Researcher: The target is an SRPBCC family protein from Pseudonocardia: MSDSARITVSRTIAAPVERVFALLADPDRHPDIDGSGMVRGSRTHTVLTDVGDVFTMDMYVEQLGEYQTDNVVTSYQRDVEIGWSPGPAGRPQLGHTYTYALRQNGDDLTDVTLNYDWSSVTDERVLPMLPFVSADQLGSSLALLAEVLEKP

The starting minibinder is: DDDDRVRLRVRYDDDDDESDILVIYRDEDDDDRWKAKRFKLRLRSDLKWLYYFLYTIGVDKVIQKPLKNNRVALFVYVDGELQATAELRLLPDN

The two are predicted to dock like this:
């Protein structure tokens, strides 16, 4: 087990757990809560329902320009946990994952933990790319999630 | 080389302190057609986006060797053969 291949950030959000989960399960909402600034939109326009669902996102980064990812849901437990693994569109996932773990903390509060994990990646072509995101960017994702959910 | 599937052209831009890299590669659907993708990279951490692209076009391996004066040499392999080399100048991250 290697702790160096994982970044974890946490935040308590003033929203019921089911509202947090519903927003995370809707890729059309992901651009509003992406602290990396790379996610621009959803192409599949479907709400996620189970492990193995695939959703395709339009992405942009200055260095590469526009690109697309296919994301496979790797964890799905209603109101508890949701996560996915990105890969270049039309190609296998790279092996890194984003997972949101939720714990209800009273009626109107949710403890959210975001875990970015690349510990299972062994491909020498992929390893030099990782990590794609920083702890600050992951923390910004949780701040954006809070902003969206805490607004009236 | 006529059998190569990838070529690199590199120029360093002193005015912007960045490496201008043109990746020239064969179309996946038509081996007679060449495509090009341009990168302007300034920082060492920006290399991951070049590596990402090279991965998507079927490069087998990239060997990176650091050199003096903020330079790095790249050796790009396709089908087990060295097909392209480049020397980049990239500033260290923060």
């Amino acid at each position: 087990m290697s702790d160096s291949a994982r970044i974890t950030v946490s935040r308590t959000i003033a929203a019921p757990v089911e509202r947090v989960f519903a927003l995370l399960a809707d890729p059309d909402r992901h651009p509003d809560i992406d602290g990396s600034g790379m996610v621009r939109g959803s192409r599949t326009h479907t709400v996620l329902t189970d492990v193995g669902d695939v959703f395709t996102m339009d992405m942009y980064v200055e260095q590469l320009g526009e690109y697309q990812t296919d994301n496979v849901v790797t964890s799905y437990q209603r109101d508890v946990e949701i996560g996915w693994s990105p890969g270049p569109a039309g190609r296998p996932q790279l092996g890194h994952t984003y997972t949101y773990a939720l714990r209800q903390n009273g009626d109107d509060l949710t403890d959210v933990t975001l875990n970015y994990d690349w510990s299972s990646v062994t491909d020498e072509r992929v390893l030099p790319m990782l990590p794609f995101v920083s702890a600050d960017q992951l923390g910004s994702s949780l701040a954006l999630l809070a902003e969206v959910l805490e607004k009236p | 080389d006529d059998d190569d599937r990838v070529r690199l052209r590199v120029r360093y831009d002193d005015d912007d302190d960045e490496s201008d890299i043109l990746v020239i590669y064969r179309d996946e659907d038509d081996d007679d057609r060449w495509k090009a993708k341009r990168f302007k990279l300034r920082l060492r951490s920006d290399l991951k986006w070049l590596y990402y692209f090279l991965y998507t076009i079927g490069v087998d391996k990239v060997i990176q060797k650091p050199l003096k004066n903020n330079r790095v040499a790249l050796f790009v392999y396709v089908d087990g053969e060295l097909q392209a080399t480049a020397e980049l100048r990239l500033l260290p991250d923060n």

Modeller: Every structure and binding outcome here is computed, not measured.

Researcher: Step 1 is Y52R. The binder's helix residue Y52 packs against target L64, Y67, P88, L94, M129 and F132. Claim: the variant and the starting design are predicted to bind about equally. True or false?

Modeller: False; predicted binding is far worse, with no reliable placement on the target. A charge probably suits this largely hydrophobic patch poorly. The start remains the incumbent, our best so far.

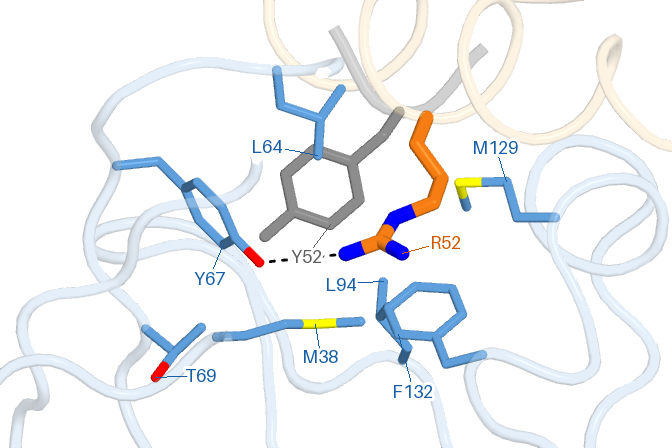
Y52R near target L64, Y67 and F132, with the old side chain gray, the new one orange and target residues blue. Throughout, dashed lines are the polar contacts of just the one model drawn; the discussion ignores those that don't recur across predictions.

Researcher: Is T56S something I'd regret ordering? On the same helix, T56 touches target P88, and its backbone hydrogen-bonds to target R91.

Modeller: Probably; modelled binding gets worse. Serine keeps the hydrogen bond but leaves P88. Threonine's extra methyl may steady the local fit.

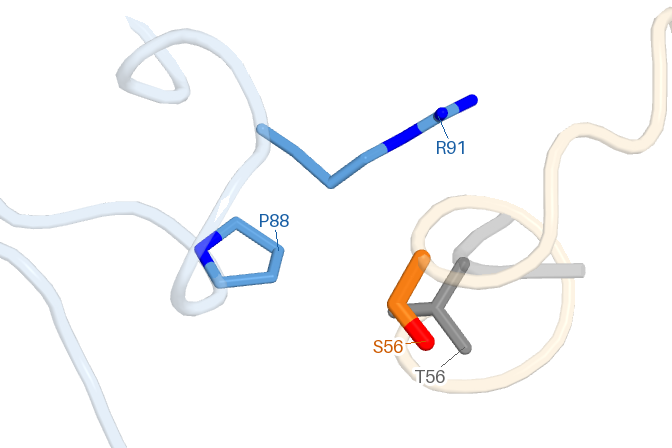
T56S beside target P88 and R91.

Researcher: Y52I/Y55W changes Y52 and its helix neighbour Y55, which lies against target P88, L94, R125, V126 and M129. Stronger or weaker than the incumbent?

Modeller: Much weaker in the prediction, with no trustworthy binding arrangement. Isoleucine may underfill one site or tryptophan crowd the other; the pair cannot tell us which.

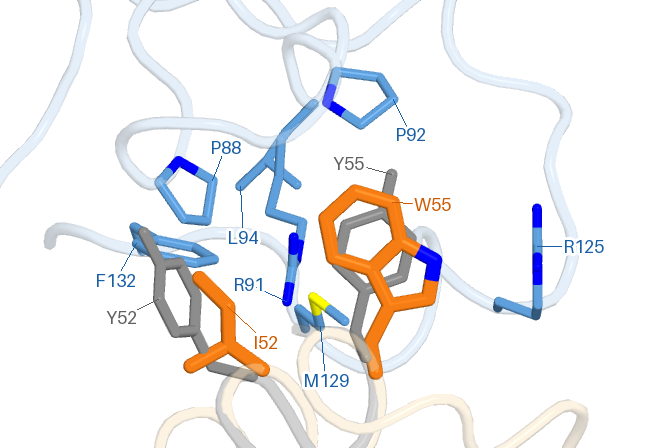
Y52I/Y55W near target P88, L94, M129 and F132.

Researcher: Say whether L41R hurts or helps. L41, on the binder's third strand, rests against target Q63.

Modeller: It hurts predicted binding. Arginine makes no lasting target contact, suggesting that compact leucine fits beside Q63 better.

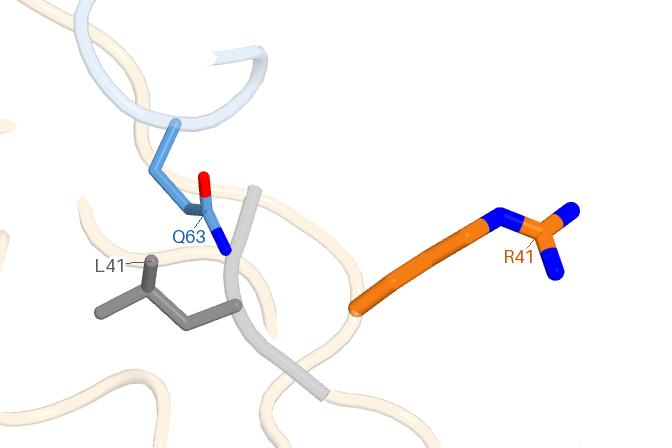
L41R beside target Q63.

Researcher: Does the binder do better with Y55M, replacing the ring that spans target P88 to M129?

Modeller: No, it is predicted to bind worse. Methionine keeps target L94, R125 and M129 but loses P88 and V126, although binder Y51 gains M129. A slim chain probably covers less surface than the ring.

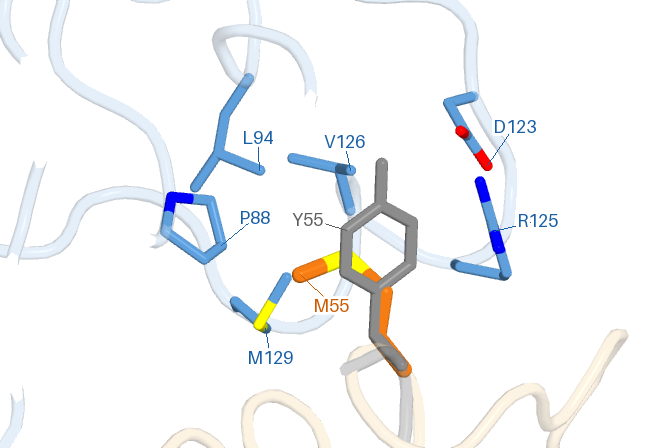
Y55M among target P88, L94, R125, V126 and M129.

Researcher: What's the verdict on K48Y/T56E? The binder's helix residue K48 touches target M129 and hydrogen-bonds to the backbone of P131 and F132; T56 meets target P88 and R91.

Modeller: Unfavorable: far weaker computed binding, and the complex is uncertain. Losing lysine's hydrogen bonds or putting a charge beside P88 could each be responsible.

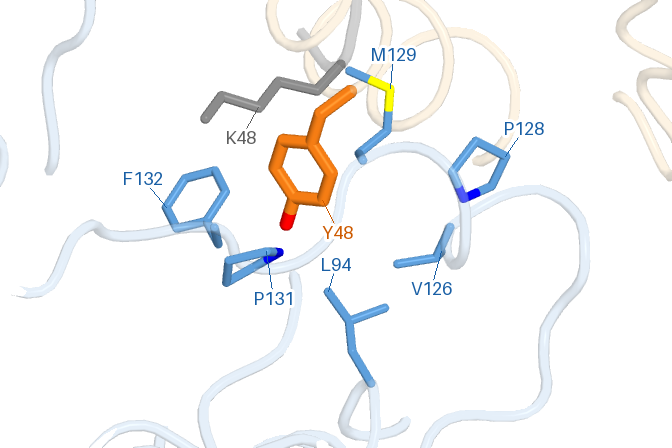
K48Y, from K48Y/T56E, near target M129, P131 and F132.

Researcher: Y55D puts an acid where tyrosine touches target R125 and its nonpolar neighbours. Claim: it binds about as well as the incumbent.

Modeller: False; it is predicted to bind far worse. Aspartate forms salt bridges with target R91 and R125, and its backbone hydrogen-bonds to R91 while binder T56 loses that bond. Packing on target P88, L94 and V126 disappears. Apparently, charge pairs cannot replace that coverage.

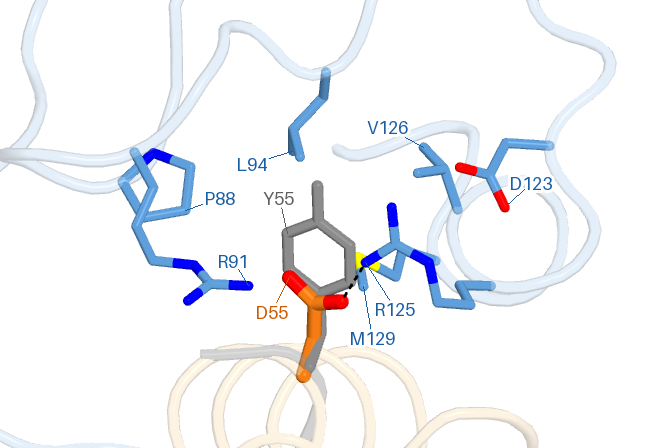
Y55D near target R91, L94 and R125.

Researcher: Would I regret L41Y, a ring in place of the leucine against target Q63?

Modeller: Probably; expected binding falls. Tyrosine finds no stable contact, and binder D46 loses its hydrogen bond and packing with Q63. The bulk may disturb that corner.

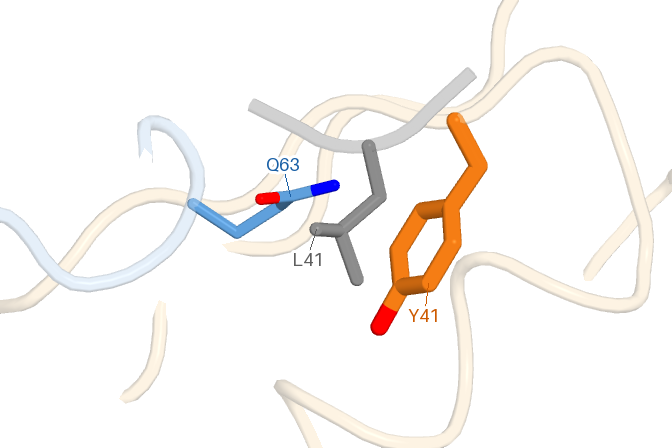
L41Y beside target Q63.

Researcher: L41H/Y52R alters both the leucine on target Q63 and the tyrosine in the hydrophobic patch. Stronger or weaker?

Modeller: Far weaker by prediction, with no dependable placement. Y52R did that alone, so histidine's effect remains unknown.

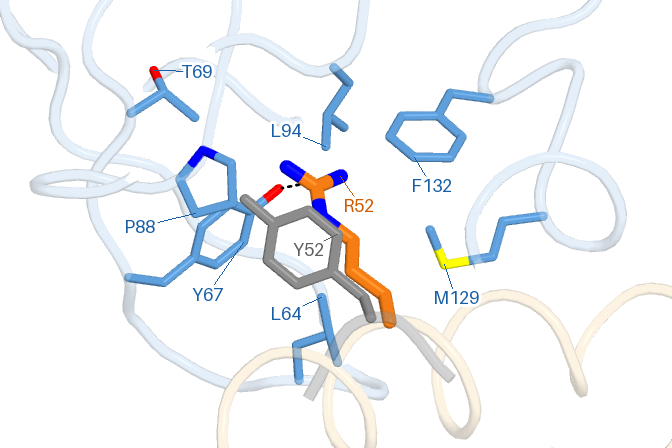
Y52R, from L41H/Y52R, near target L64, Y67 and F132.

Researcher: Does D15E hurt or help? D15 sits in a binder loop with no consistent target contact.

Modeller: Neither; modelled binding is about the same. Glutamate also stays clear of the target, which probably explains it. The incumbent stands.

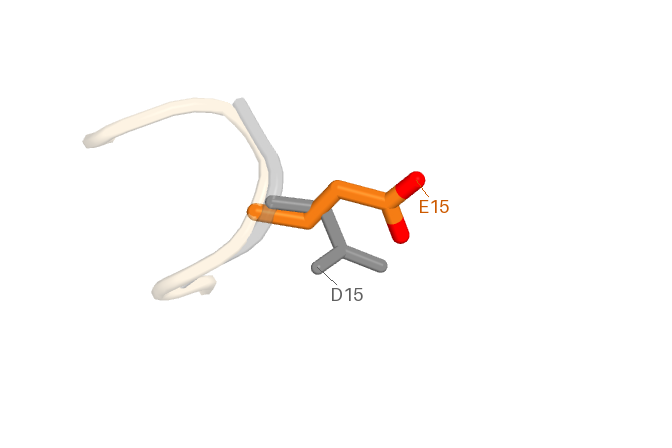
D15E, with no target residue close enough to draw.

Researcher: Is binding better with W49V? The binder's helix residue W49 reaches target M38, V61, Q63, L64 and F132.

Modeller: No, far worse in the prediction. Valine touches only L64. Binder L41 and D46 also lose target Q63, though binder K37 and K40 gain hydrogen bonds to it. The large indole likely both fills this site and positions its neighbours.

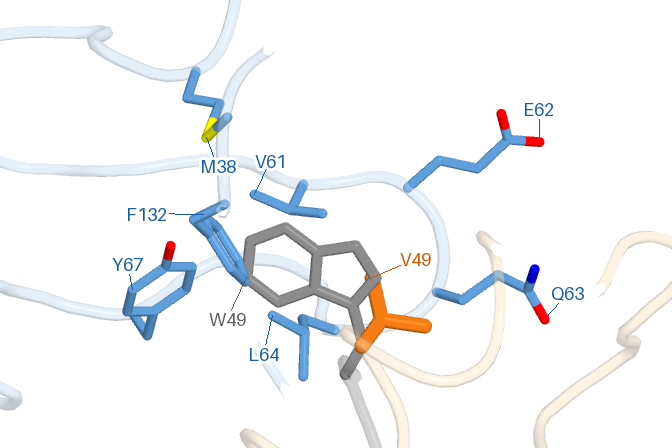
W49V among target M38, V61, Q63, L64 and F132.

Researcher: And the verdict on D60R? D60, on the binder's fourth strand, only grazes target R125.

Modeller: Unfavorable: weaker predicted binding. Arginine grazes R125 too, so contacts don't explain it, though repulsion between like charges is plausible.

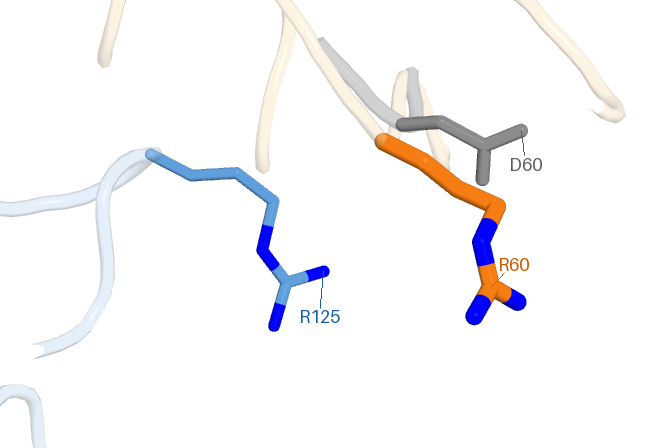
D60R near target R125.

Researcher: K48L/Y55W replaces the lysine bonded to the target's backbone and the tyrosine over target L94 and V126. True or false: it matches the incumbent?

Modeller: False; computed binding is much worse, with no convincing complex. Leucine cannot make lysine's side-chain hydrogen bonds, and tryptophan may be too big, but neither is tested alone.

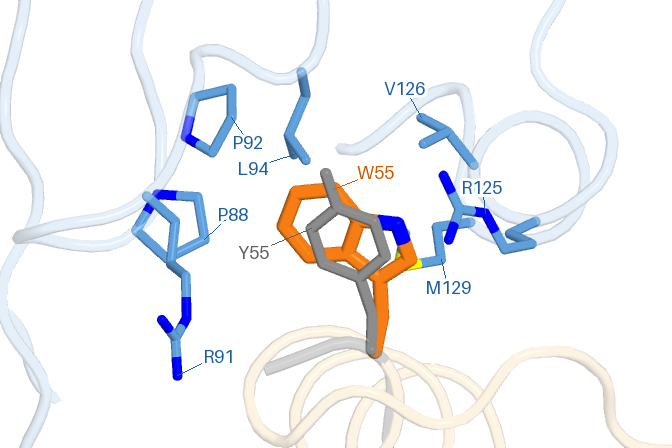
Y55W, from K48L/Y55W, near target P88, L94, R125 and V126.

Researcher: Would I regret ordering Y51R? The binder's helix residue Y51 touches only target P128.

Modeller: No, it improves predicted binding and becomes the incumbent. Arginine still rests on P128, while binder K48 loses its hydrogen bond to target F132, so the contacts don't account for the gain. Perhaps this edge position suits a flexible, polar chain.

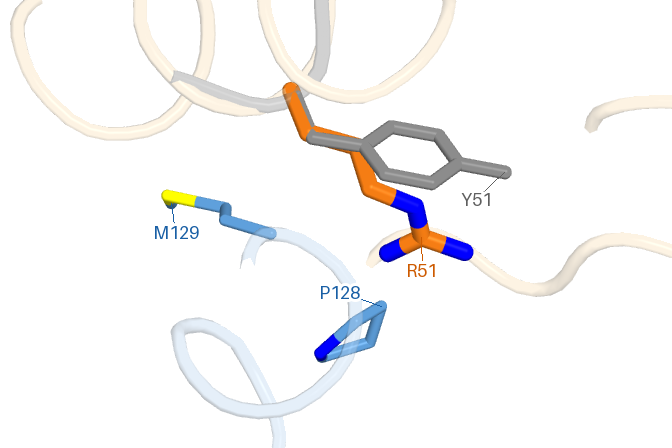
Y51R beside target P128 and M129.

Researcher: Now L41Y on top of Y51R, again replacing the leucine against target Q63. Stronger or weaker than this incumbent?

Modeller: Much weaker, as modelled. Again tyrosine holds no contact and binder D46 lets go of Q63, although binder W49 gains target Y67. The ring seems a poor fit in either background.

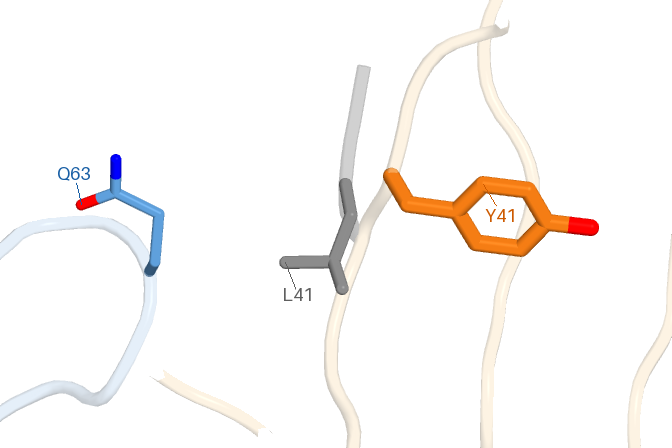
L41Y near target Q63.

Researcher: Say whether T56S hurts or helps here, where T56 touches just target P88.

Modeller: It hurts predicted binding. This time serine keeps P88, so losing that contact cannot explain both results. Threonine's advantage may lie in finer details of shape.

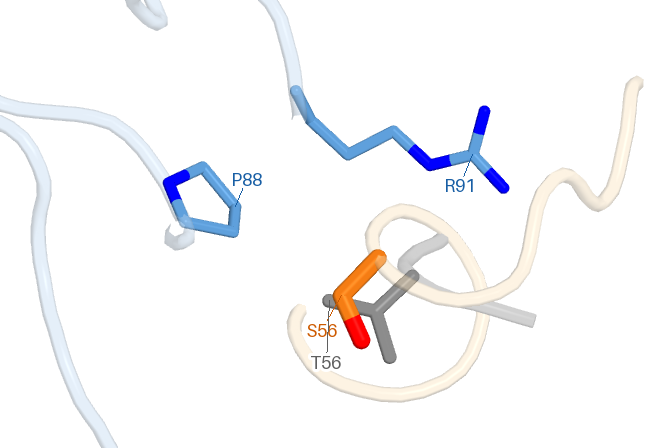
T56S near target P88 and R91.

Researcher: Does F39L/K48R bind better? In the incumbent, strand residue F39 packs on target L64, while K48 touches target M129 and F132 and hydrogen-bonds to the backbone of P131.

Modeller: Yes, it is predicted to bind better and is carried forward. Leucine keeps L64. Arginine retains lysine's contacts and adds a hydrogen bond to M129's backbone, plausibly because its guanidinium offers more donors. Binder K40 gains a backbone-to-backbone hydrogen bond with target Q63, and binder W49 gains target Y67. Neither mutation can be credited separately.

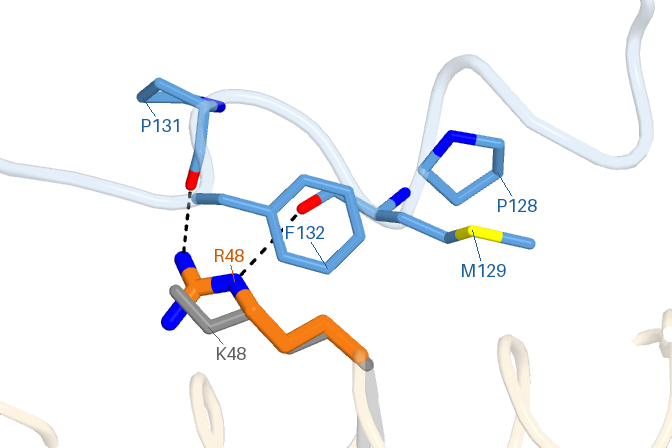
K48R, from F39L/K48R, beside target M129, P131 and F132.

Researcher: Which design is best overall?

Modeller: F39L/K48R/Y51R, which has a confidently modelled interface and better predicted binding than the start: DDDDRVRLRVRYDDDDDESDILVIYRDEDDDDRWKAKRLKLRLRSDLRWLRYFLYTIGVDKVIQKPLKNNRVALFVYVDGELQATAELRLLPDN

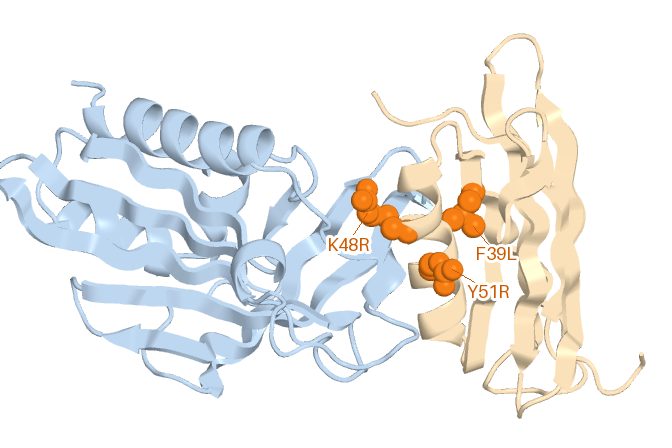
The final complex, with the target pale blue, the binder pale orange and side chains changed from the start as orange spheres.

Researcher: What does this target want from a binder?

Modeller: The predictions favor a helix presenting three aromatics: W49 against target M38, V61, L64 and F132; Y52 across target L64, Y67, L94 and M129; and Y55 over target P88, L94 and V126. Beside them, they favor threonine at binder position 56 and arginine at 51. Arginine at 48 reaches the target's backbone, though its support comes only together with F39L.

Along the strand, binder K37 and L39 meet target L64, while binder K40 and a compact L41 join the helix's D46 in holding target Q63. Binder E28 adds a salt bridge to target R91.

The predictions argue against shrinking binder W49 or Y55, putting arginine at 41, 52 or 60, placing tyrosine at 41, and trading broad hydrophobic packing for salt bridges.